Designing a minibinder against a pentapeptide repeat-containing protein

A phenylalanine in a surface loop is the landmark of this site, which lies on a pentapeptide repeat-containing protein from Methanomicrobiales. Around it are an isoleucine, several asparagines and a scattering of charged side chains. Every structure and every effect on binding here comes from a computer model, not from measurement.

Target sequence: MADEEQVKAIKEGVDVWNKWKELNPRKRPDLRGAHLNGLNLEGINLNGARLDEADFEFSILRKANFAGASLVKANLSNTDLSEAVLINANLTGARLTNIKTTRADFRGANLTGADVRQVKRG

Starting binder: HESPEYQEVKRLYGKADMEDDKELYLRMMKRLLAKAQRYKSETSDPIDALHLQHAINFLKHSIAYKEAQ

Predicted starting complex, target first:
């Protein structure tokens, strides 16, 4: 279950969230099942976050940092992930249909069972 | 539970997203934005309206971004 204060911080703005993460470096974000649809989240730092079953559909995720994040069964369909960092992210079972991945970094990501139909390279 | 209208918007976005030509991409995206806005104005289902609003937000941002390139 997502931490409601963390979800609220994200919805207040990426800069609000990124400041929270900077001030709480030992706290692992807990955003499991969060509804984060249709938002401009460019540059959001979600490094190491728990995002299993989170829904990002139709969000702007350009330059987002998902390195080491758990995104099991997350919905990332219809997002712009250009320049996003997904190094070592766990994307098992994630929905990645119609994503734009120009210069995104997926090295080490686990894509087992992910739906990757119609990925836009750039 | 997604409306047929929302599913159609996603299908059409998938087609527009594949297009590399800037002018054609923008024409397709602007037509799709207008269609999504019309679908939202026509629905009485608040969940459908919310889904369509998410798509509208994304389409507006993507159009503005592409125009600036």
């Amino acid at each position: 279950m997502a931490d409601e204060e963390q979800v609220k911080a994200i919805k207040e703005g990426v800069d609000v969230w990124n400041k929270w993460k900077e001030l709480n470096p030992r706290k692992r974000p807990d955003l499991r099942g969060a509804h984060l649809n249709g938002l401009n989240l460019e540059g959001i730092n979600l490094n190491g976050a728990r995002l299993d079953e989170a829904d990002f559909e139709f969000s702007i995720l350009r330059k987002a940092n998902f390195a080491g994040a758990s995104l099991v069964k997350a919905n990332l369909s219809n997002t712009d992930l250009s320049e996003a960092v997904l190094i070592n992210a766990n994307l098992t079972g994630a929905r990645l249909t119609n994503i734009k991945t120009t210069r995104a970094d997926f090295r080490g990501a686990n894509l087992t069972g992910a739906d990757v139909r119609q990925v836009k390279r750039g | 539970h997604e409306s047929p209208e929302y599913q159609e918007v996603k299908r059409l976005y998938g087609k527009a997203d594949m297009e590399d030509d800037k002018e054609l991409y923008l024409r397709m995206m602007k037509r799709l934005l207008a269609k999504a806005q019309r679908y939202k104005s026509e629905t009485s289902d608040p969940i459908d309206a919310l889904h369509l609003q998410h798509a509208i937000n994304f389409l507006k941002h993507s159009i503005a971004y592409k125009e600036a390139q």

The 69-residue binder approaches that landmark, target Phe58, with helices 1 and 3. It also has a Phe58 of its own, so watch the chain. Replacements always refer to the binder, and each trial is compared with the parent, meaning the best design so far.

Trial 1. Three replacements come together: p.Tyr6Phe, p.Asp20Asn and p.Lys66Arg. Binder Tyr6 in helix 1 hydrogen-bonds to target Glu57 and rests on target Phe58, loop residue Asp20 forms a salt bridge with target Lys120, and Lys66 in helix 3 sits near target Lys100. In this binder, the combination is predicted to reduce binding sharply. No reliable bound arrangement emerges. Losing the hydroxyl and the negative charge may both hurt, but their effects cannot be separated.

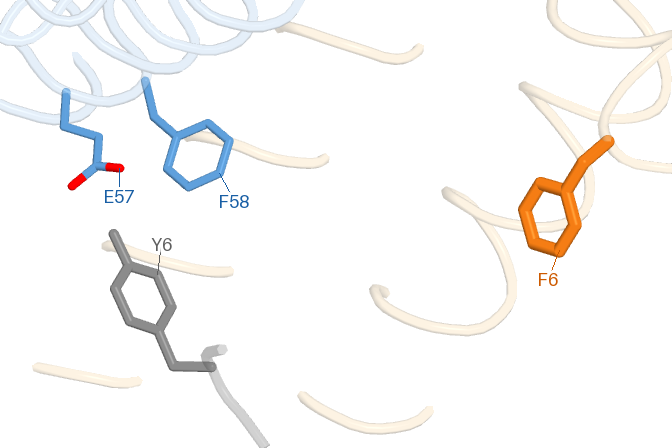
Replacement p.Tyr6Phe, overlaid on the parent's pose, with the old side chain gray, the new one orange and target Glu57 and Phe58 blue. Each close-up shows one of several predicted models, with close polar atoms joined by dashes; the text follows the consensus of the predictions, so the two can differ.

Trial 2. Here the set is p.Lys10Arg, p.Tyr13Leu and p.His61Phe. In helix 1, Lys10 pairs with target Glu57 and leans on target Phe58, while Tyr13 covers target Asn78 and Asn98. In helix 3, His61 touches target Asn40 and Ile60. For this set, predicted binding is much lower. Arg10 keeps the salt bridge but lies near target Arg95, Leu13 touches target Phe58 and Asn78 but not Asn98, and Phe61 adds target Leu39. Charge repulsion and the missing tyrosine are both plausible causes.

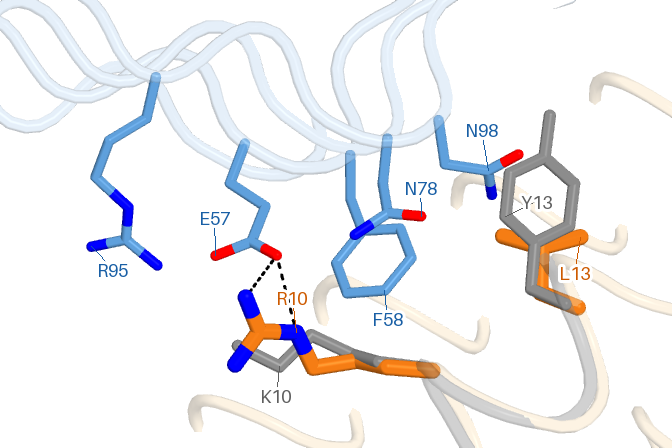
Replacements p.Lys10Arg and p.Tyr13Leu beside target Glu57, Phe58, Asn78, Arg95 and Asn98.

Trial 3. Replacement p.Phe58Ser changes the helix 3 ring that lies against target Phe58, Ser59, Ile60 and Thr79. Following it, the target is expected to be bound far worse than by the parent. The model cannot place the binder with confidence. Serine is probably too small and polar to cover the greasy surface of target Phe58 and Ile60.

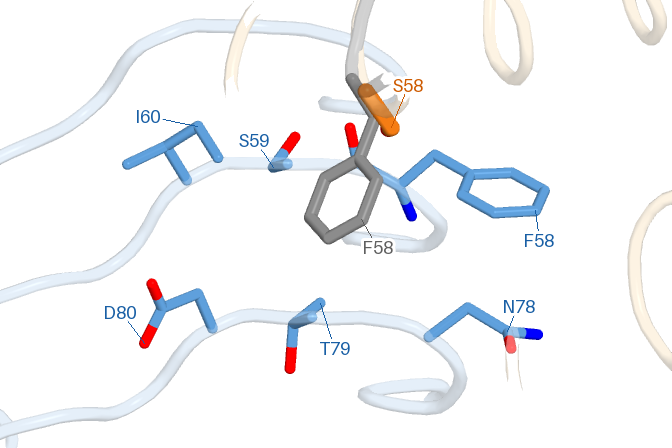
Replacement p.Phe58Ser, overlaid on the parent's pose, among target Phe58, Ser59, Ile60 and Thr79.

Trial 4. With p.Tyr13Phe, the ring covering target Asn78 and Asn98 goes without its hydroxyl. When this is applied, modelled contact with the target should weaken greatly. The docking becomes uncertain. The hydroxyl may suit these polar neighbors, although the parent shows no hydrogen bond from it to the target that would explain so large an effect.

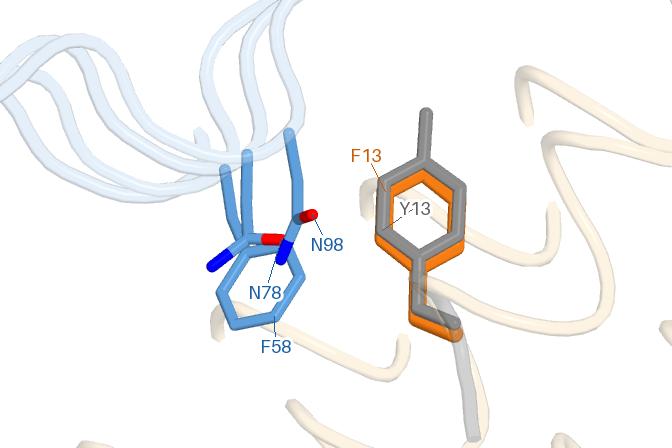
Replacement p.Tyr13Phe next to target Phe58, Asn78 and Asn98.

Trial 5. Replacement p.Glu2Arg reverses the charge of a binder loop residue near the equally negative target Glu57. In this binder, the reversal greatly reduces predicted binding. No dependable complex is found. Simple electrostatics would suggest a gain, so the contacts do not explain this one.

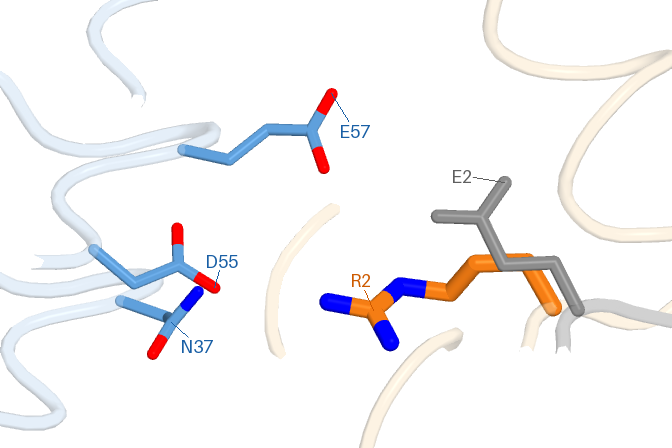
Replacement p.Glu2Arg near target Asn37, Asp55 and Glu57.

Trial 6. In helix 3, p.Tyr65Ala shortens a side chain that lies along target Arg62 and hydrogen-bonds to it. For this replacement, computed binding is far lower. The binder's position is no longer well defined, probably because a methyl group cannot offer arginine the broad surface that a ring does.

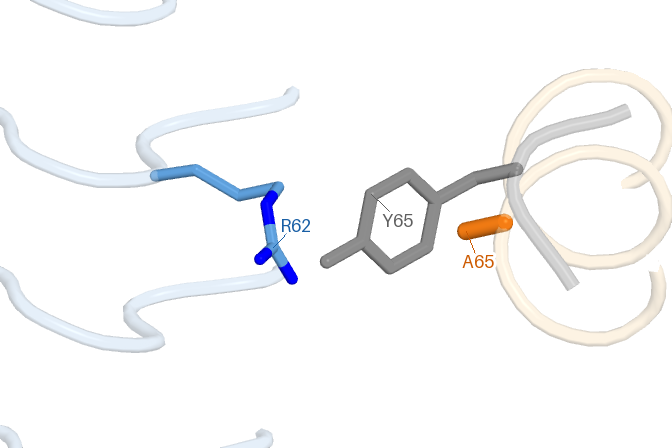
Replacement p.Tyr65Ala opposite target Arg62.

Trial 7. Replacement p.Tyr39Phe falls in helix 2, at a position with no consistent target contact. Following it, the target is predicted to be bound worse than by the parent. Phe39 makes no lasting contact either, so any explanation is indirect, perhaps an effect on the binder's fold.

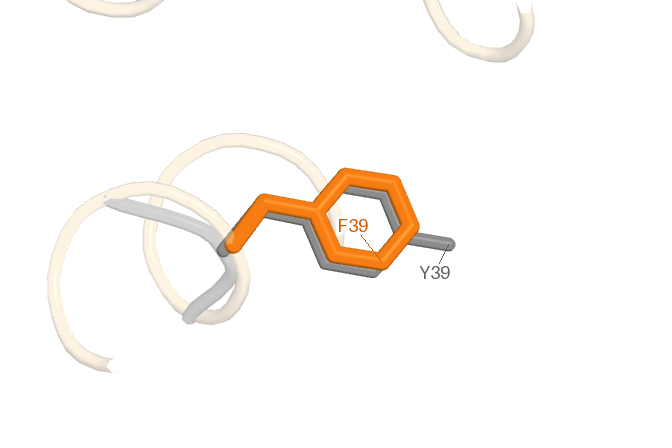
Replacement p.Tyr39Phe, with no target residue close enough to draw.

Trial 8. Replacement p.His61Asn puts a small amide where histidine touches target Asn40 and Ile60. When it is applied, modelled contact with the target should strengthen greatly. Asn61 stays against target Ile60, leaves target Asn40 and hydrogen-bonds to target Arg62. An amide oxygen is a good acceptor for arginine, though the gain may equally come from removing a poorly suited histidine. This variant becomes the parent.

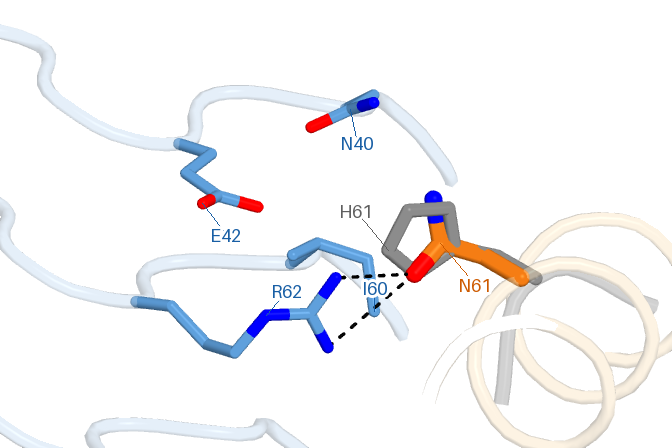
Replacement p.His61Asn among target Asn40, Glu42, Ile60 and Arg62.

Trial 9. Replacements p.Tyr6Ser, p.Lys10Gln and p.Ala55Ile all alter residues that touch target Phe58, and binder Lys10 also pairs with target Glu57. In this binder, they are predicted to reduce binding severely. The model settles on no convincing arrangement. A lost ring, a lost charge and crowding at position 55 in helix 3 could each contribute.

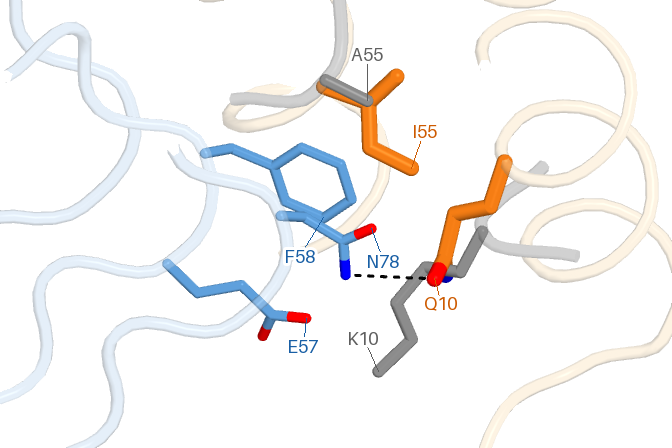
Replacements p.Lys10Gln and p.Ala55Ile around target Glu57, Phe58 and Asn78.

Trial 10. With p.Tyr65His, a smaller ring takes over from the tyrosine resting on target Arg62. For this replacement, predicted binding is lower. His65 still touches the arginine. Together with the alanine result, this suggests that tyrosine's larger face or its hydroxyl matters.

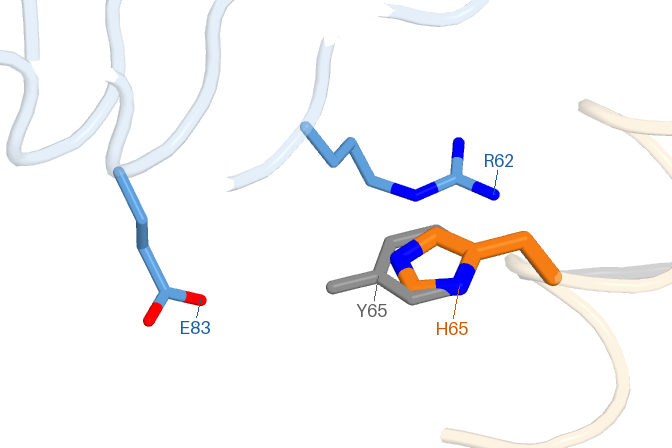
Replacement p.Tyr65His beside target Arg62 and Glu83.

Trial 11. This trial combines p.Met18Tyr, p.Asn61Tyr and p.Tyr65Trp. Binder Met18 in helix 1 grazes target Gln118 and Lys120, Asn61 meets target Ile60 and Arg62, and Tyr65 lies on that same arginine. Following these replacements, the target is expected to be bound much worse than by the parent. Tyr18 brushes target Lys120, Tyr61 touches target Asn40 and Ile60 without the hydrogen bond, and Trp65 stays on target Arg62. Enlarging residues a helical turn apart may crowd helix 3, but no single cause is isolated.

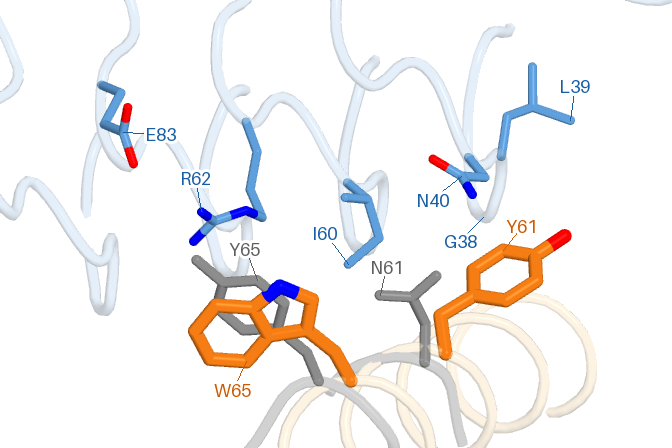
Replacements p.Asn61Tyr and p.Tyr65Trp facing target Asn40, Ile60 and Arg62.

Trial 12. On its own, p.Asn61Phe exchanges the amide that touches target Ile60 and bonds to target Arg62 for a nonpolar ring. When it is applied, predicted binding should persist about unchanged, and the parent stays. Phe61 spreads over target Leu39, Asn40 and Ile60. Elsewhere, binder Tyr6 gains a hydrogen bond to target Glu57, and binder Asp17 loses its salt bridge to target Lys100. Packing seems able to stand in for the bond to arginine, which also points toward the helix 1 replacements as the trouble in trial 2.

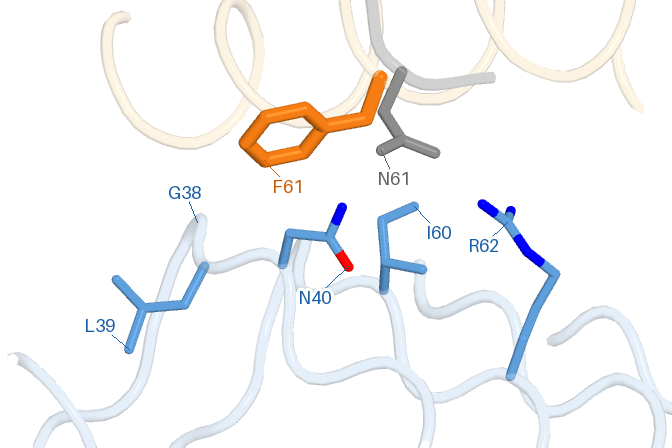
Replacement p.Asn61Phe with target Leu39, Asn40, Ile60 and Arg62.

Trial 13. Next come p.Tyr6His, p.Asp17Phe and p.Asn61Val. Binder Tyr6 rests on target Phe58, Asp17 in helix 1 pairs with target Lys100 and touches target Lys120, and Asn61 engages target Ile60 and Arg62. In this binder, the trio strongly reduces computed binding. The binder shifts: Phe17 lands on target Phe58, Asn78, Thr79 and Asp80, Val61 meets target Leu39 and Asn40, and His6 disengages. The salt bridge from binder Lys10 to target Glu57 also goes. The new ring may draw helix 1 out of register, though it is not tested alone.

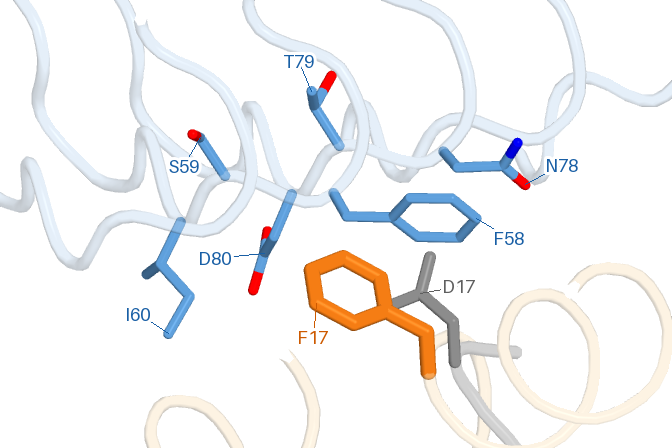
Replacement p.Asp17Phe, with the parent overlaid on the new pose, near target Phe58, Asn78, Thr79 and Asp80.

Trial 14. Replacement p.Asp17Asn neutralizes the residue that pairs with target Lys100 and touches target Lys120. For this replacement, predicted binding is higher. Asn17 gives up the salt bridge and hydrogen-bonds to the backbone of target Asn98. Unlike aspartate, an amide can donate a hydrogen bond, which may be worth more here than a surface charge pair. The new parent carries Asn17 and Asn61.

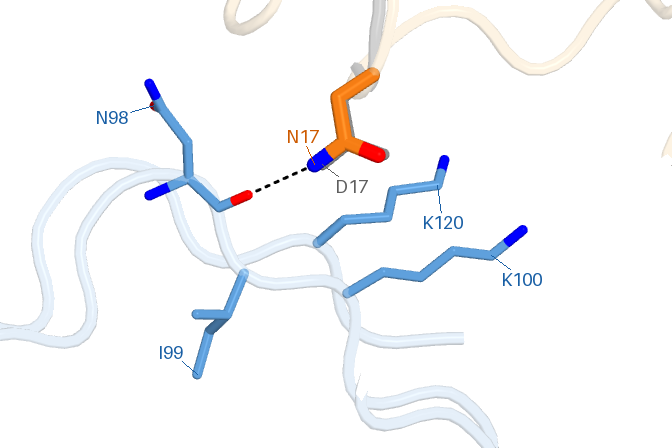
Replacement p.Asp17Asn beside target Asn98, Ile99, Lys100 and Lys120.

Trial 15. In helix 2, p.Glu23Ala trims a residue with no regular partner on the target. Following it, the target is expected to be bound about as well as by the parent. Ala23 also stays clear of the interface, which likely explains the indifference. It is not carried forward.

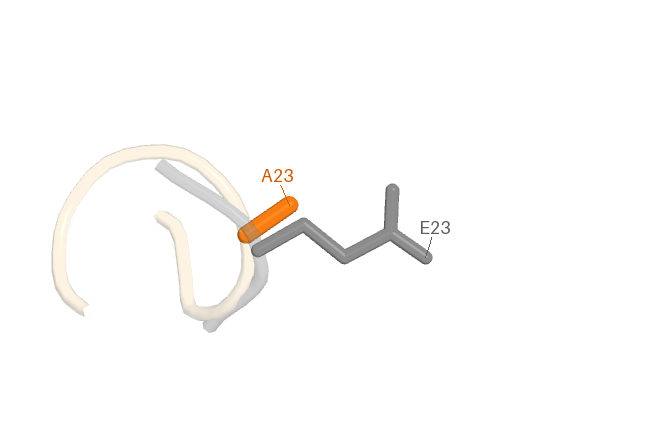
Replacement p.Glu23Ala, with no target residue within drawing range.

Trial 16. Replacement p.Asn57Glu changes a helix 3 amide that hydrogen-bonds to the backbone of target Gly38. When it is applied, modelled contact with the target should weaken. Glu57 only skims the glycine. Glutamate is longer and cannot donate to a backbone carbonyl, either of which could cost the bond.

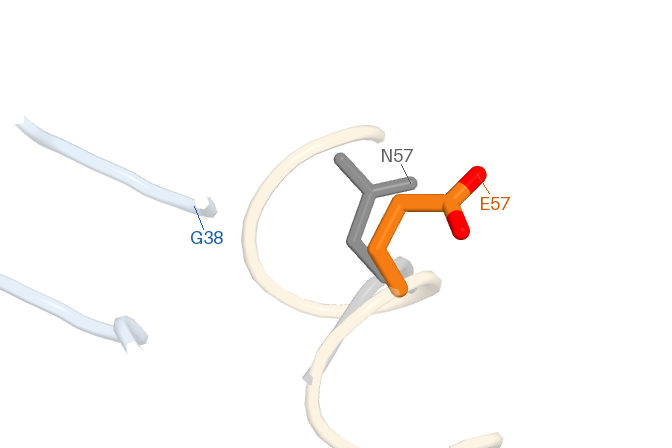
Replacement p.Asn57Glu next to target Gly38.

Trial 17. Helix 3 receives p.Ile47Glu, p.His54Asn and p.Asn61Phe. Binder Ile47 has no stable target contact, His54 lies on target Asn37 and Gly38, and Asn61 meets target Ile60 and Arg62. In this binder, the combination is predicted to boost binding. Glu47 remains off the interface, Asn54 keeps the histidine's partners, and Phe61 covers target Asn40 and Ile60. Phe61 alone is neutral in an earlier parent, hinting at a role for the other two, but the contacts do not reveal the cause. All three pass into the parent.

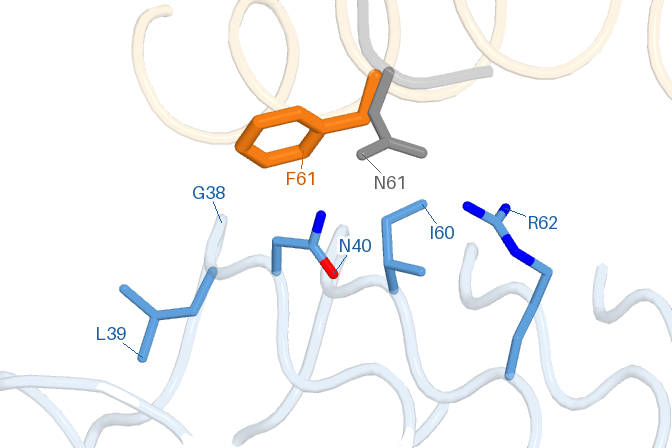
Replacement p.Asn61Phe among target Gly38, Leu39, Asn40, Ile60 and Arg62.

Trial 18. Replacements p.Phe58Ser, p.Phe61His and p.Tyr65Lys alter the row of rings on helix 3. Binder Phe58 spans target Phe58 to Ile60 and Asn78 to Asp80, Phe61 covers target Asn40 and Ile60, and Tyr65 rests on target Arg62. For this set, computed binding is far lower. No trustworthy docking remains. Ser58 could suffice, judging by trial 3, while His61 and a lysine facing arginine may add to the loss.

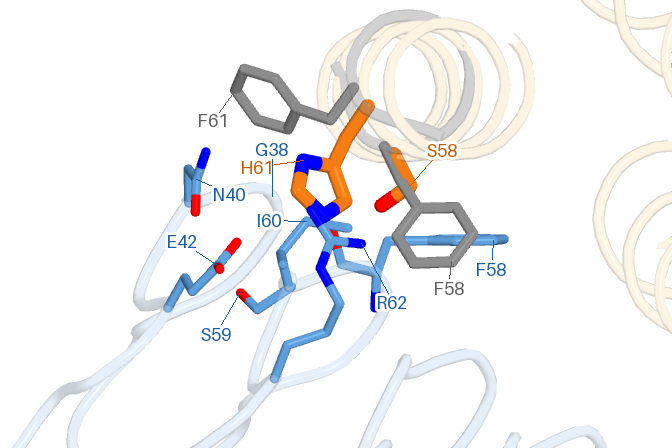
Replacements p.Phe58Ser and p.Phe61His, overlaid on the parent's pose, by target Asn40, Phe58, Ile60 and Arg62.

Trial 19. Replacement p.Phe61Gln puts a flexible amide in place of the ring on target Asn40 and Ile60. Following it, the target is predicted to be bound about as well as by the parent. Gln61 keeps both neighbors and hydrogen-bonds to target Asn40, which plausibly offsets the lost ring. The parent keeps Phe61.

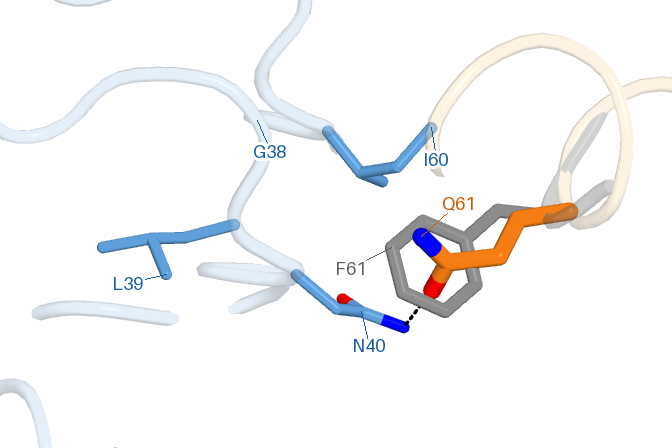
Replacement p.Phe61Gln beside target Gly38, Leu39, Asn40 and Ile60.

The best design overall comes from trial 17 and differs from the start by p.Asp17Asn, p.Ile47Glu, p.His54Asn and p.His61Phe. Its interface is modelled with confidence, and its predicted binding is far better than the start's.

Final sequence: HESPEYQEVKRLYGKANMEDDKELYLRMMKRLLAKAQRYKSETSDPEDALHLQNAINFLKFSIAYKEAQ

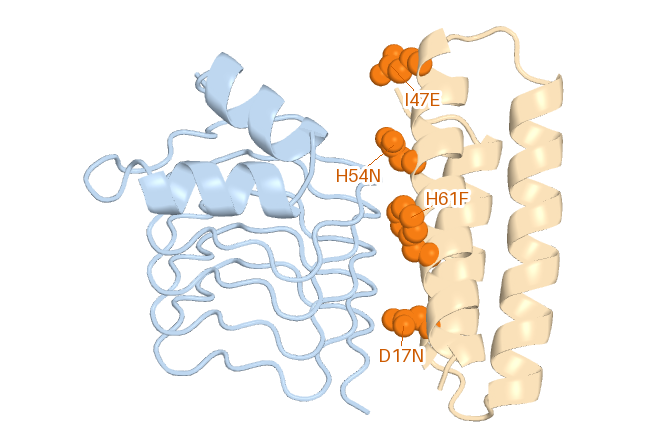
The whole final complex, with the target pale blue, the binder pale orange and side chains that differ from the start as orange spheres.

So what does this target want? The predictions favor a phenylalanine at binder position 58 over target Phe58 and Ile60, a tyrosine at 13 against target Asn78 and Asn98, and another at 65 along target Arg62. They prefer asparagine to an acid at 17 and 57, where the binder reaches the target's backbone. Position 61 accepts asparagine, phenylalanine or glutamine, with histidine apparently the poorer choice. Binder Tyr6, Lys10 and Ala55 surround target Phe58, the first two also holding target Glu57, and they look worth keeping, as does Asp20 opposite target Lys120, though these are only replaced in combinations.

The predictions disfavor shrinking the rings at 58 and 65, or adding several bulky side chains at once. They also argue against dropping the hydroxyl from binder Tyr13 or Tyr39 and against arginine at position 2, however harmless those replacements look from the contacts alone.